Client: The target is a response regulator receiver protein from Hymenobacter.

Target sequence: MELLLIEDNEHKSLRIQEFLNNALKNTKVTTASSVQAGLQKIRASAPDLILLDMSLPAFTYTNNDNGFQHSSYAGKDILEYLDSFEINIPVIVITAFTTFGEQKNALTLEELDSVFVKDYPEYYIGSVWYSSLEDGWKSKLLTLINSTQRENN

Starting minibinder: SMSEAERLRRMVAKAEEMVEELKAMPKVSEETKRRLSEQLERLKAGEGEVIESLFIAILPAKRAA

Here is the predicted structure of the unmutated complex.
């Protein structure tokens, strides 16, 4: 099984990779640190599963942009790409954020889940809240990953 | 079992359809239409790696519509 982890925070990325390497067998984890890099890997190698952070920069090398392109909802572009090009890859969101979008249009994680279930039912599996201060995300993440692997029951 | 080249060609055709749809919308600025057209031409000229950045540029206009 090939997993694509789309995450720009190095500490979170390495902590998730360490967990996956210990908890899953016969699994290759590849990474991308931006929306564009994630989409390029999806097109090039079509992973079996996507682990997706919502807060991402649009591009990996954006020194000229001064970092303002980083938003808490940029990860939605991955789901929209899969839907637009009909690329059937399951997506699990794993995020440290509980509020998504800007100002009066902001969503809670529960609202985000409801929107993605409605708008991307063929791709979106579920969401996991991540914190660097505890390990509760590990069992929730593994449960969702296993749900994509045992649907043959 | 579509080849990589054939898959890219289908994706380019889909991207062109999306750009043409946006160009027909009154809410999309002329600057945005020109920028999308430039990226589409680069993609059609063989710069296949442009497709992801073109798609990212399409998304804000598609949402506003």

Consultant: All the structures and effects on binding discussed here come from computer prediction, not from laboratory measurement.

Client: Is I56→L in the binder a favourable change for binding the target?

Consultant: Yes, it is predicted to be highly favourable, and this mutant becomes the parent sequence. In the binder's third helix, I56 rests against the target's V35, Q36 and L39. Leucine keeps the last two, while binder M18 gains contact with target S84 and F85. Leucine branches farther from the backbone than isoleucine, which may suit both the helix and this patch.

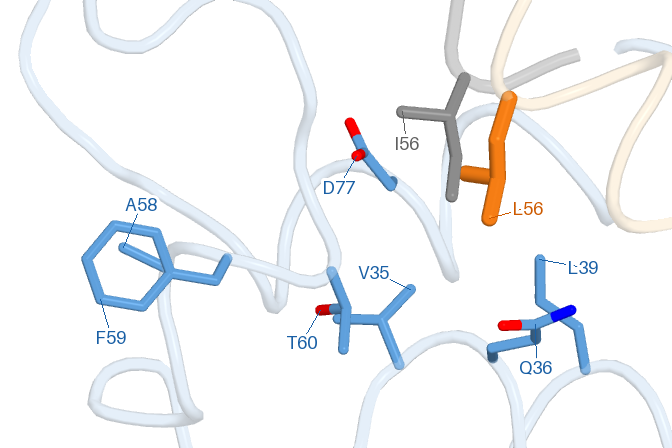
I56→L near target V35, Q36 and L39, with the old side chain gray, the new one orange and target residues blue. The close-ups each come from a single predicted structure, whose polar contacts are dashed; a bond that most other predictions lack is treated as absent in the text.

Client: After L56→V, how well does the binder bind?

Consultant: Probably much less well, so leucine stays. Valine still touches target Q36 but trades L39 for A58 and F59, and binder M18 loses target F85. Valine is shorter and, like isoleucine, branches next to the backbone, so leucine's shape seems to matter beyond its being hydrophobic.

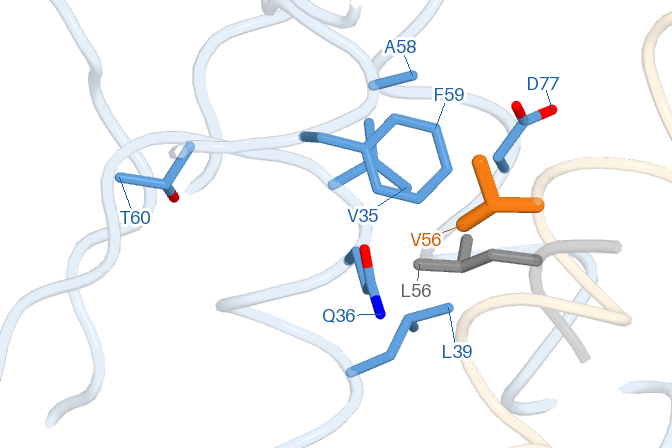
L56→V beside target Q36, L39, A58 and F59.

Client: Should I prioritize F55→L when choosing binders to make?

Consultant: No, predicted binding falls sharply. F55, in the third helix, lies against the target's E80, Y81, S84 and F85. With leucine, the binder cannot be placed reliably on the target. A smaller side chain without a ring probably cannot cover this partly aromatic surface.

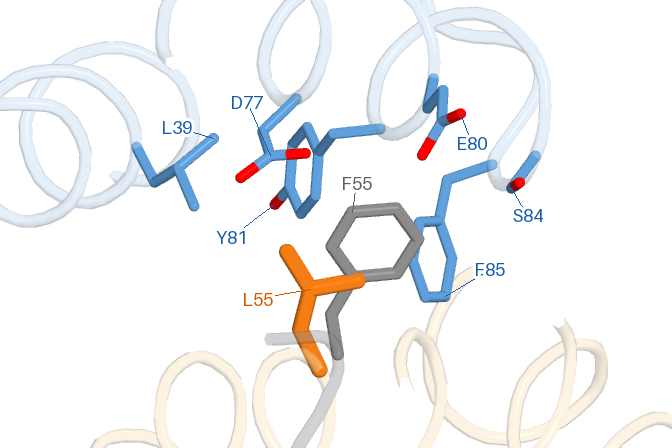
F55→L with target E80, Y81, S84 and F85.

Client: Is the M11→F mutant an improvement over the parent sequence?

Consultant: No, it is a large step backward in the predictions. From the binder's first helix, M11 reaches target R43, Y81, F85 and I87. Phenylalanine keeps all but Y81. I infer that flexible methionine settles among these residues in a way a rigid ring cannot.

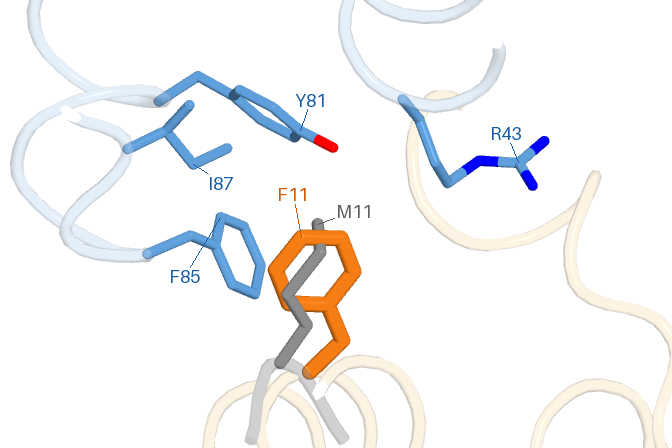
M11→F among target R43, Y81, F85 and I87.

Client: Is the M11→I mutant expected to keep, gain or lose binding?

Consultant: It is expected to lose binding, though less severely. Of methionine's partners on the target, isoleucine retains only F85, and binder I51 loses target R43. This site appears to prefer a long, unbranched side chain, so M11 stays.

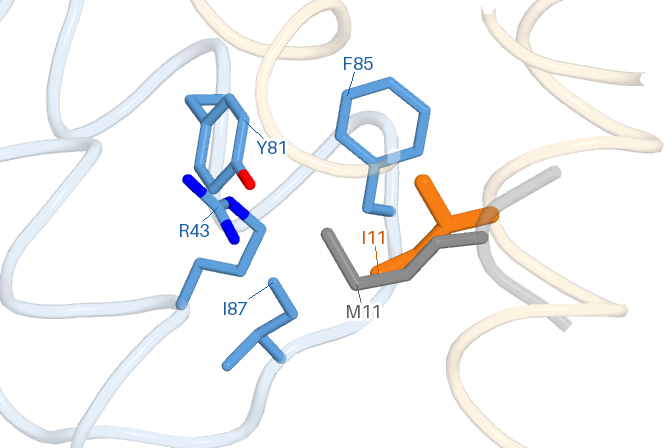
M11→I among target R43, Y81, F85 and I87.

Client: Is L59→M predicted to strengthen or weaken binding?

Consultant: It is predicted to weaken it. L59, in the third helix, nestles against target D77 and E80, whereas methionine only grazes them. Binder M18 also loses target F85. Even acidic residues offer carbon atoms to pack against, and compact leucine may cover them more snugly.

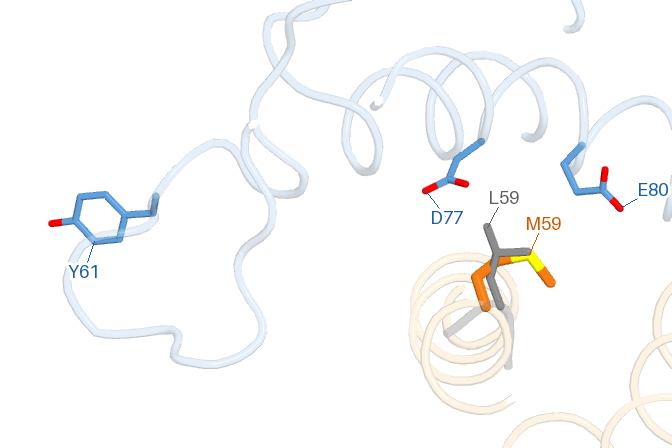
L59→M next to target D77 and E80.

Client: Would R63→W be favourable for binding?

Consultant: It is predicted to be neutral, so arginine stays. Late in the third helix, R63 forms a salt bridge with target D77 but also sits near the positive K76. Tryptophan gives up both and leans on target E80. Binder L56 gains target V35, while binder M18 loses target S84. These gains and losses may roughly cancel.

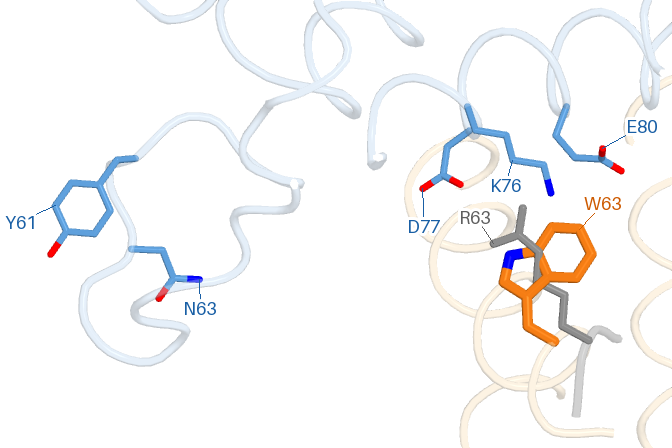
R63→W near target K76, D77 and E80.

Client: How well does the binder do after E52→Q?

Consultant: Its predicted binding is far poorer. E52, in the third helix, packs against target L39, Q40 and R43, with a salt bridge to R43 and a hydrogen bond to Y81. Glutamine keeps only the L39 and Q40 packing, and a new contact between binder K14 and target E86 does not compensate. The two side chains are nearly the same size, which points to the charged carboxylate as the important part.

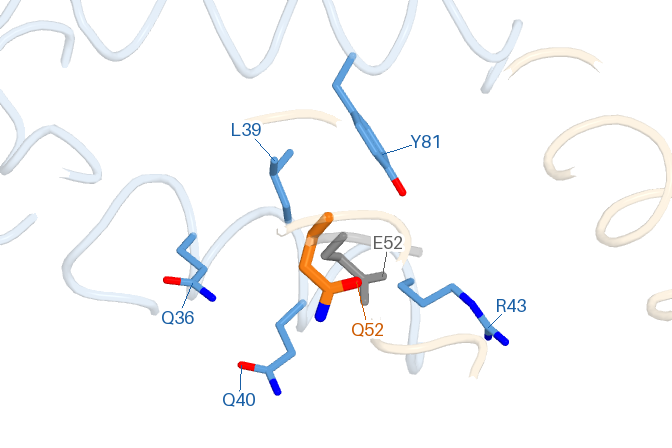
E52→Q with target L39, Q40, R43 and Y81.

Client: Does G48→P deserve priority?

Consultant: Yes, predicted binding rises, and this mutant is the new parent sequence. Position 48, near the start of the third helix, only brushes target R43 with either residue, so contacts do not explain the gain. Replacing very flexible glycine may steady the helix, and proline is often well tolerated in a helix's first turn.

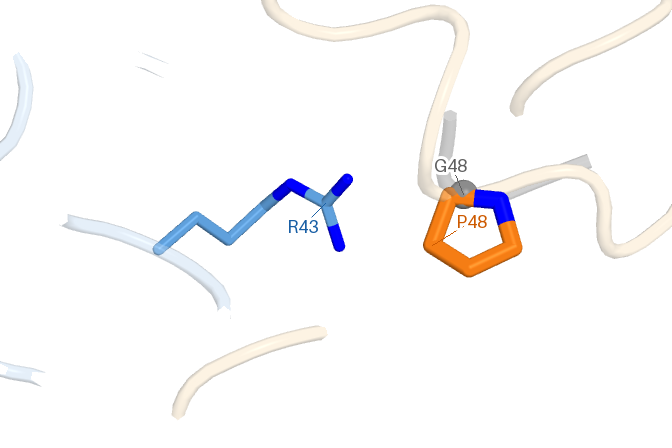
G48→P near target R43.

Client: Does A15→I improve on the parent sequence?

Consultant: No, it is predicted to be on par, and alanine stays. In the first helix, A15 hardly reaches target F85, while isoleucine packs against it. Binder E52 and L56 gain packing with target Y81 and D77 respectively, but binder M18 and I51 both lose F85. The added bulk seems merely to redistribute contacts.

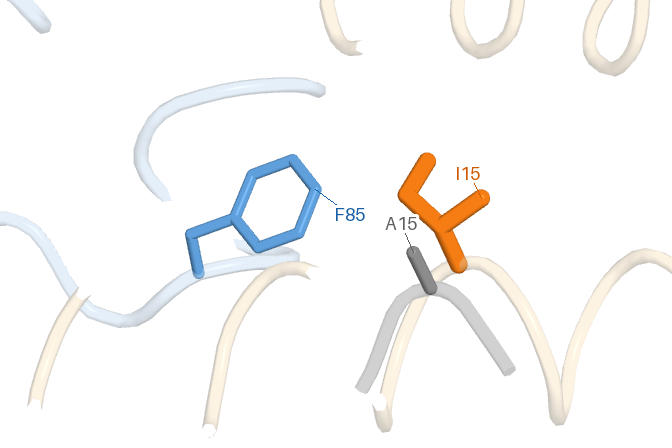
A15→I beside target F85.

Client: Should I expect the P60→A mutant to keep, gain or lose binding?

Consultant: It is likely to gain binding, and it becomes the parent sequence. Neither residue makes lasting contact with the target. Binder L56 gains target D77, while binder M11 and I51 lose target R43 and binder M18 loses F85, so contacts offer no clear explanation. Proline within a helix interrupts backbone hydrogen bonding, and alanine may let the third helix form more regularly.

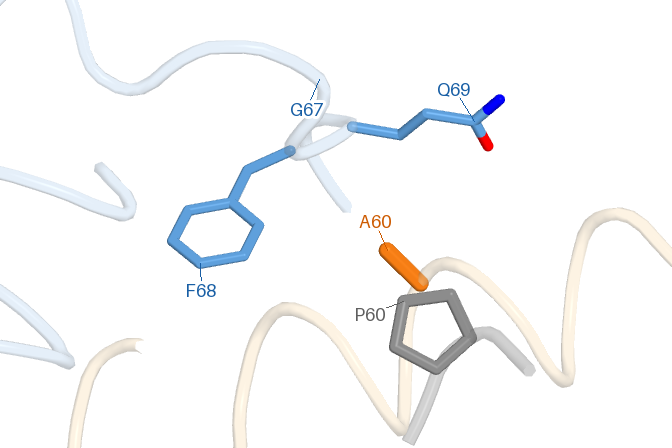
P60→A with target G67, F68 and Q69.

Client: Would I51→K strengthen or weaken binding?

Consultant: It is predicted to weaken it greatly. I51, in the third helix, sits against target F85, and with lysine no dependable bound arrangement emerges. A likely reason is that a positive charge replaces hydrophobic packing, close to the target's equally positive R43.

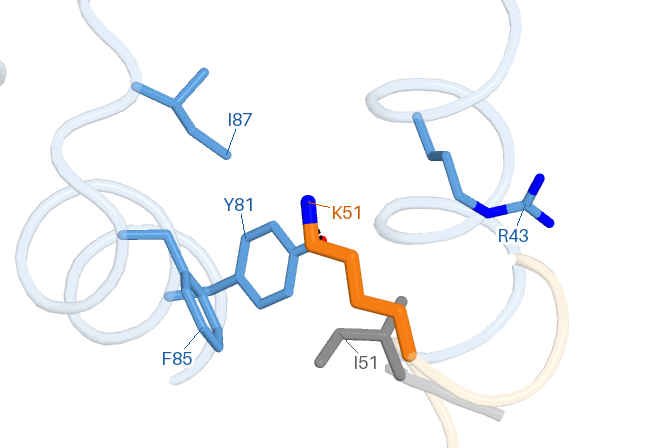
I51→K near target R43, Y81, F85 and I87.

Client: Is P48→E a favourable mutation?

Consultant: It is neither favourable nor harmful in the predictions. Like proline, glutamate only skims target R43, forming no salt bridge despite its opposite charge. The parent sequence keeps proline.

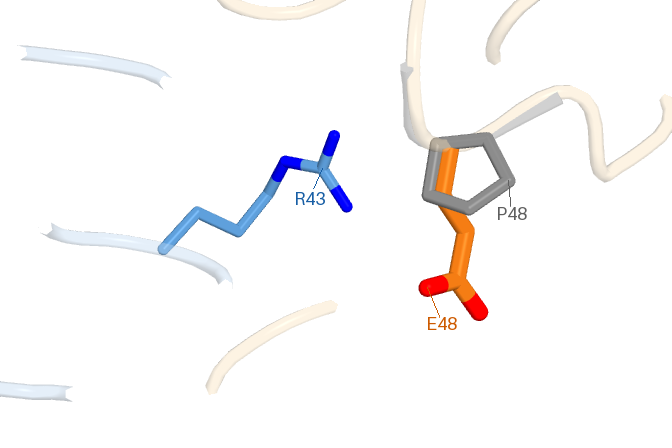
P48→E near target R43.

Client: And how well does the binder bind after P48→Q?

Consultant: Probably about as well as before, so it is not adopted. Glutamine is just as marginally in touch with target R43. Since proline, glutamate and glutamine fare alike, the earlier gain may owe more to removing glycine than to anything special about proline.

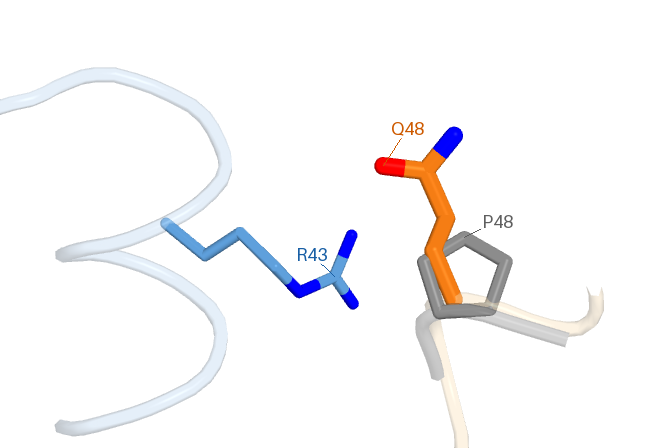
P48→Q near target R43.

Client: Should S53→D be a priority?

Consultant: There is no particular reason, as predicted binding is essentially unchanged. S53, in the third helix, makes only glancing contact with target Q36, and aspartate forms a hydrogen bond to it. That bond may do little more than replace bonds to water. Serine stays.

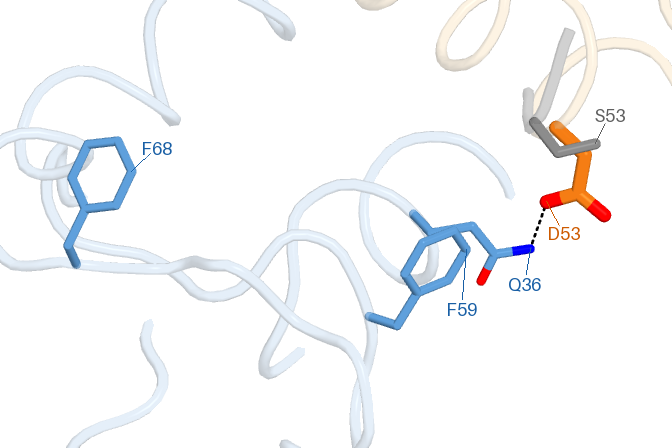
S53→D with target Q36, F59 and F68.

Client: Is the E49→S mutant better than the parent sequence?

Consultant: No, the two are predicted to be level, and glutamate stays. Both residues, early in the third helix, scarcely meet target R43. Unlike E52, this glutamate has no salt bridge to lose, which may be why its charge is dispensable.

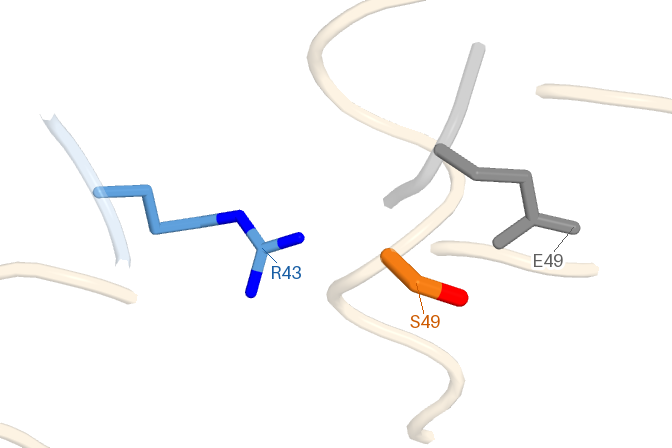
E49→S near target R43.

Client: With P48 and A60 now in place, is L56→V expected to keep, gain or lose binding?

Consultant: It is expected to lose a great deal. L56 now contacts target V35, Q36, L39 and D77. Valine keeps only Q36 and picks up F59, while binder I51 regains target R43. The same result in both backgrounds suggests that this patch needs leucine's reach and shape, so leucine stays.

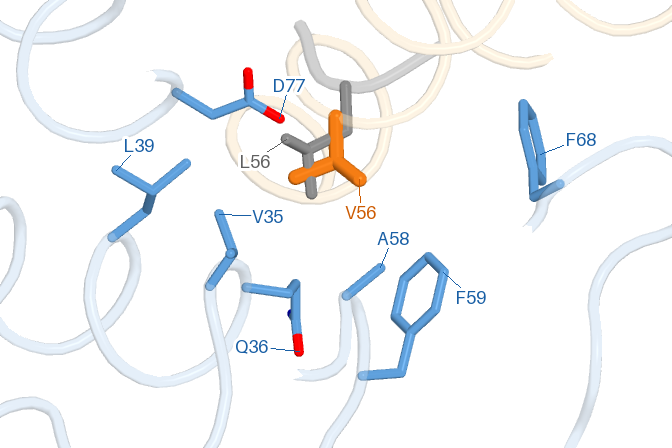
L56→V with target V35, Q36, L39, F59 and D77.

Client: Does E49→Q strengthen or weaken binding?

Consultant: Neither; predicted binding stays about the same, and the parent sequence is unchanged. Glutamine, like glutamate, remains at the fringe of target R43. The swap that is so costly at position 52 makes little difference here, probably because this side chain is hardly engaged.

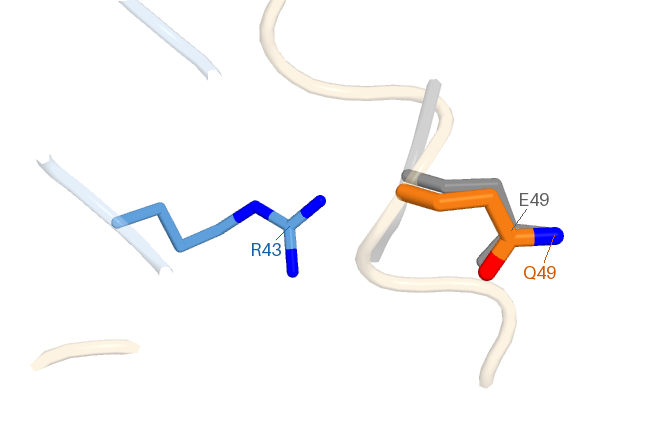
E49→Q near target R43.

Client: Which design comes out best overall?

Consultant: The one combining I56→L, G48→P and P60→A. It is predicted to bind far better than the starting design, with a confidently modelled interface.

Final sequence: SMSEAERLRRMVAKAEEMVEELKAMPKVSEETKRRLSEQLERLKAGEPEVIESLFLAILAAKRAA

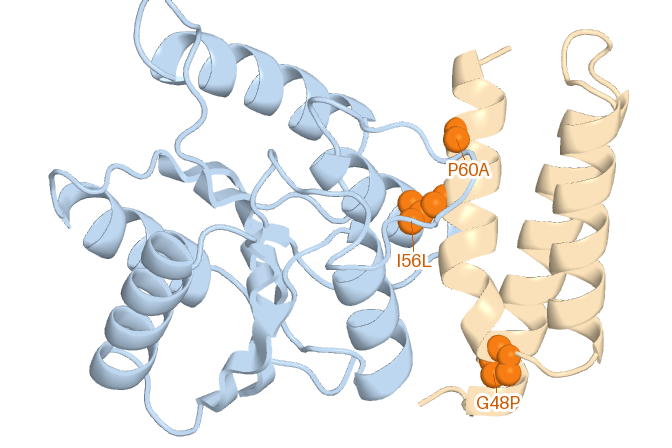
The final complex, with the target pale blue, the binder pale orange and the side chains that differ from the start as orange spheres.

Client: What does this target want from a binder?

Consultant: The predictions favour a binder whose third helix lies across two helical stretches of the target, V35 to R43 and D77 to F85. On the binder, they favour aromatic F55 against target E80, Y81, S84 and F85, leucine at 56 against V35, Q36, L39 and D77, and leucine at 59 against D77 and E80. Hydrophobic I51 and flexible M11 cover target F85, with M11 also reaching Y81, and negatively charged E52 pairs with target R43.

Binder K14 also rests on target F85, and R10 forms a salt bridge with E86, though neither is varied here. Binder R63 pairs with target D77, but tryptophan does about as well. Positions 15, 49 and 53 tolerate the substitutions tried, and extra contacts alone bring no predicted benefit.

The predictions argue against shrinking F55 to leucine, neutralizing E52, or placing lysine at 51, valine or isoleucine at 56, phenylalanine or isoleucine at 11, or methionine at 59. They also disfavour glycine at 48 and proline at 60, probably because the helix carrying most of the interface needs to hold its shape.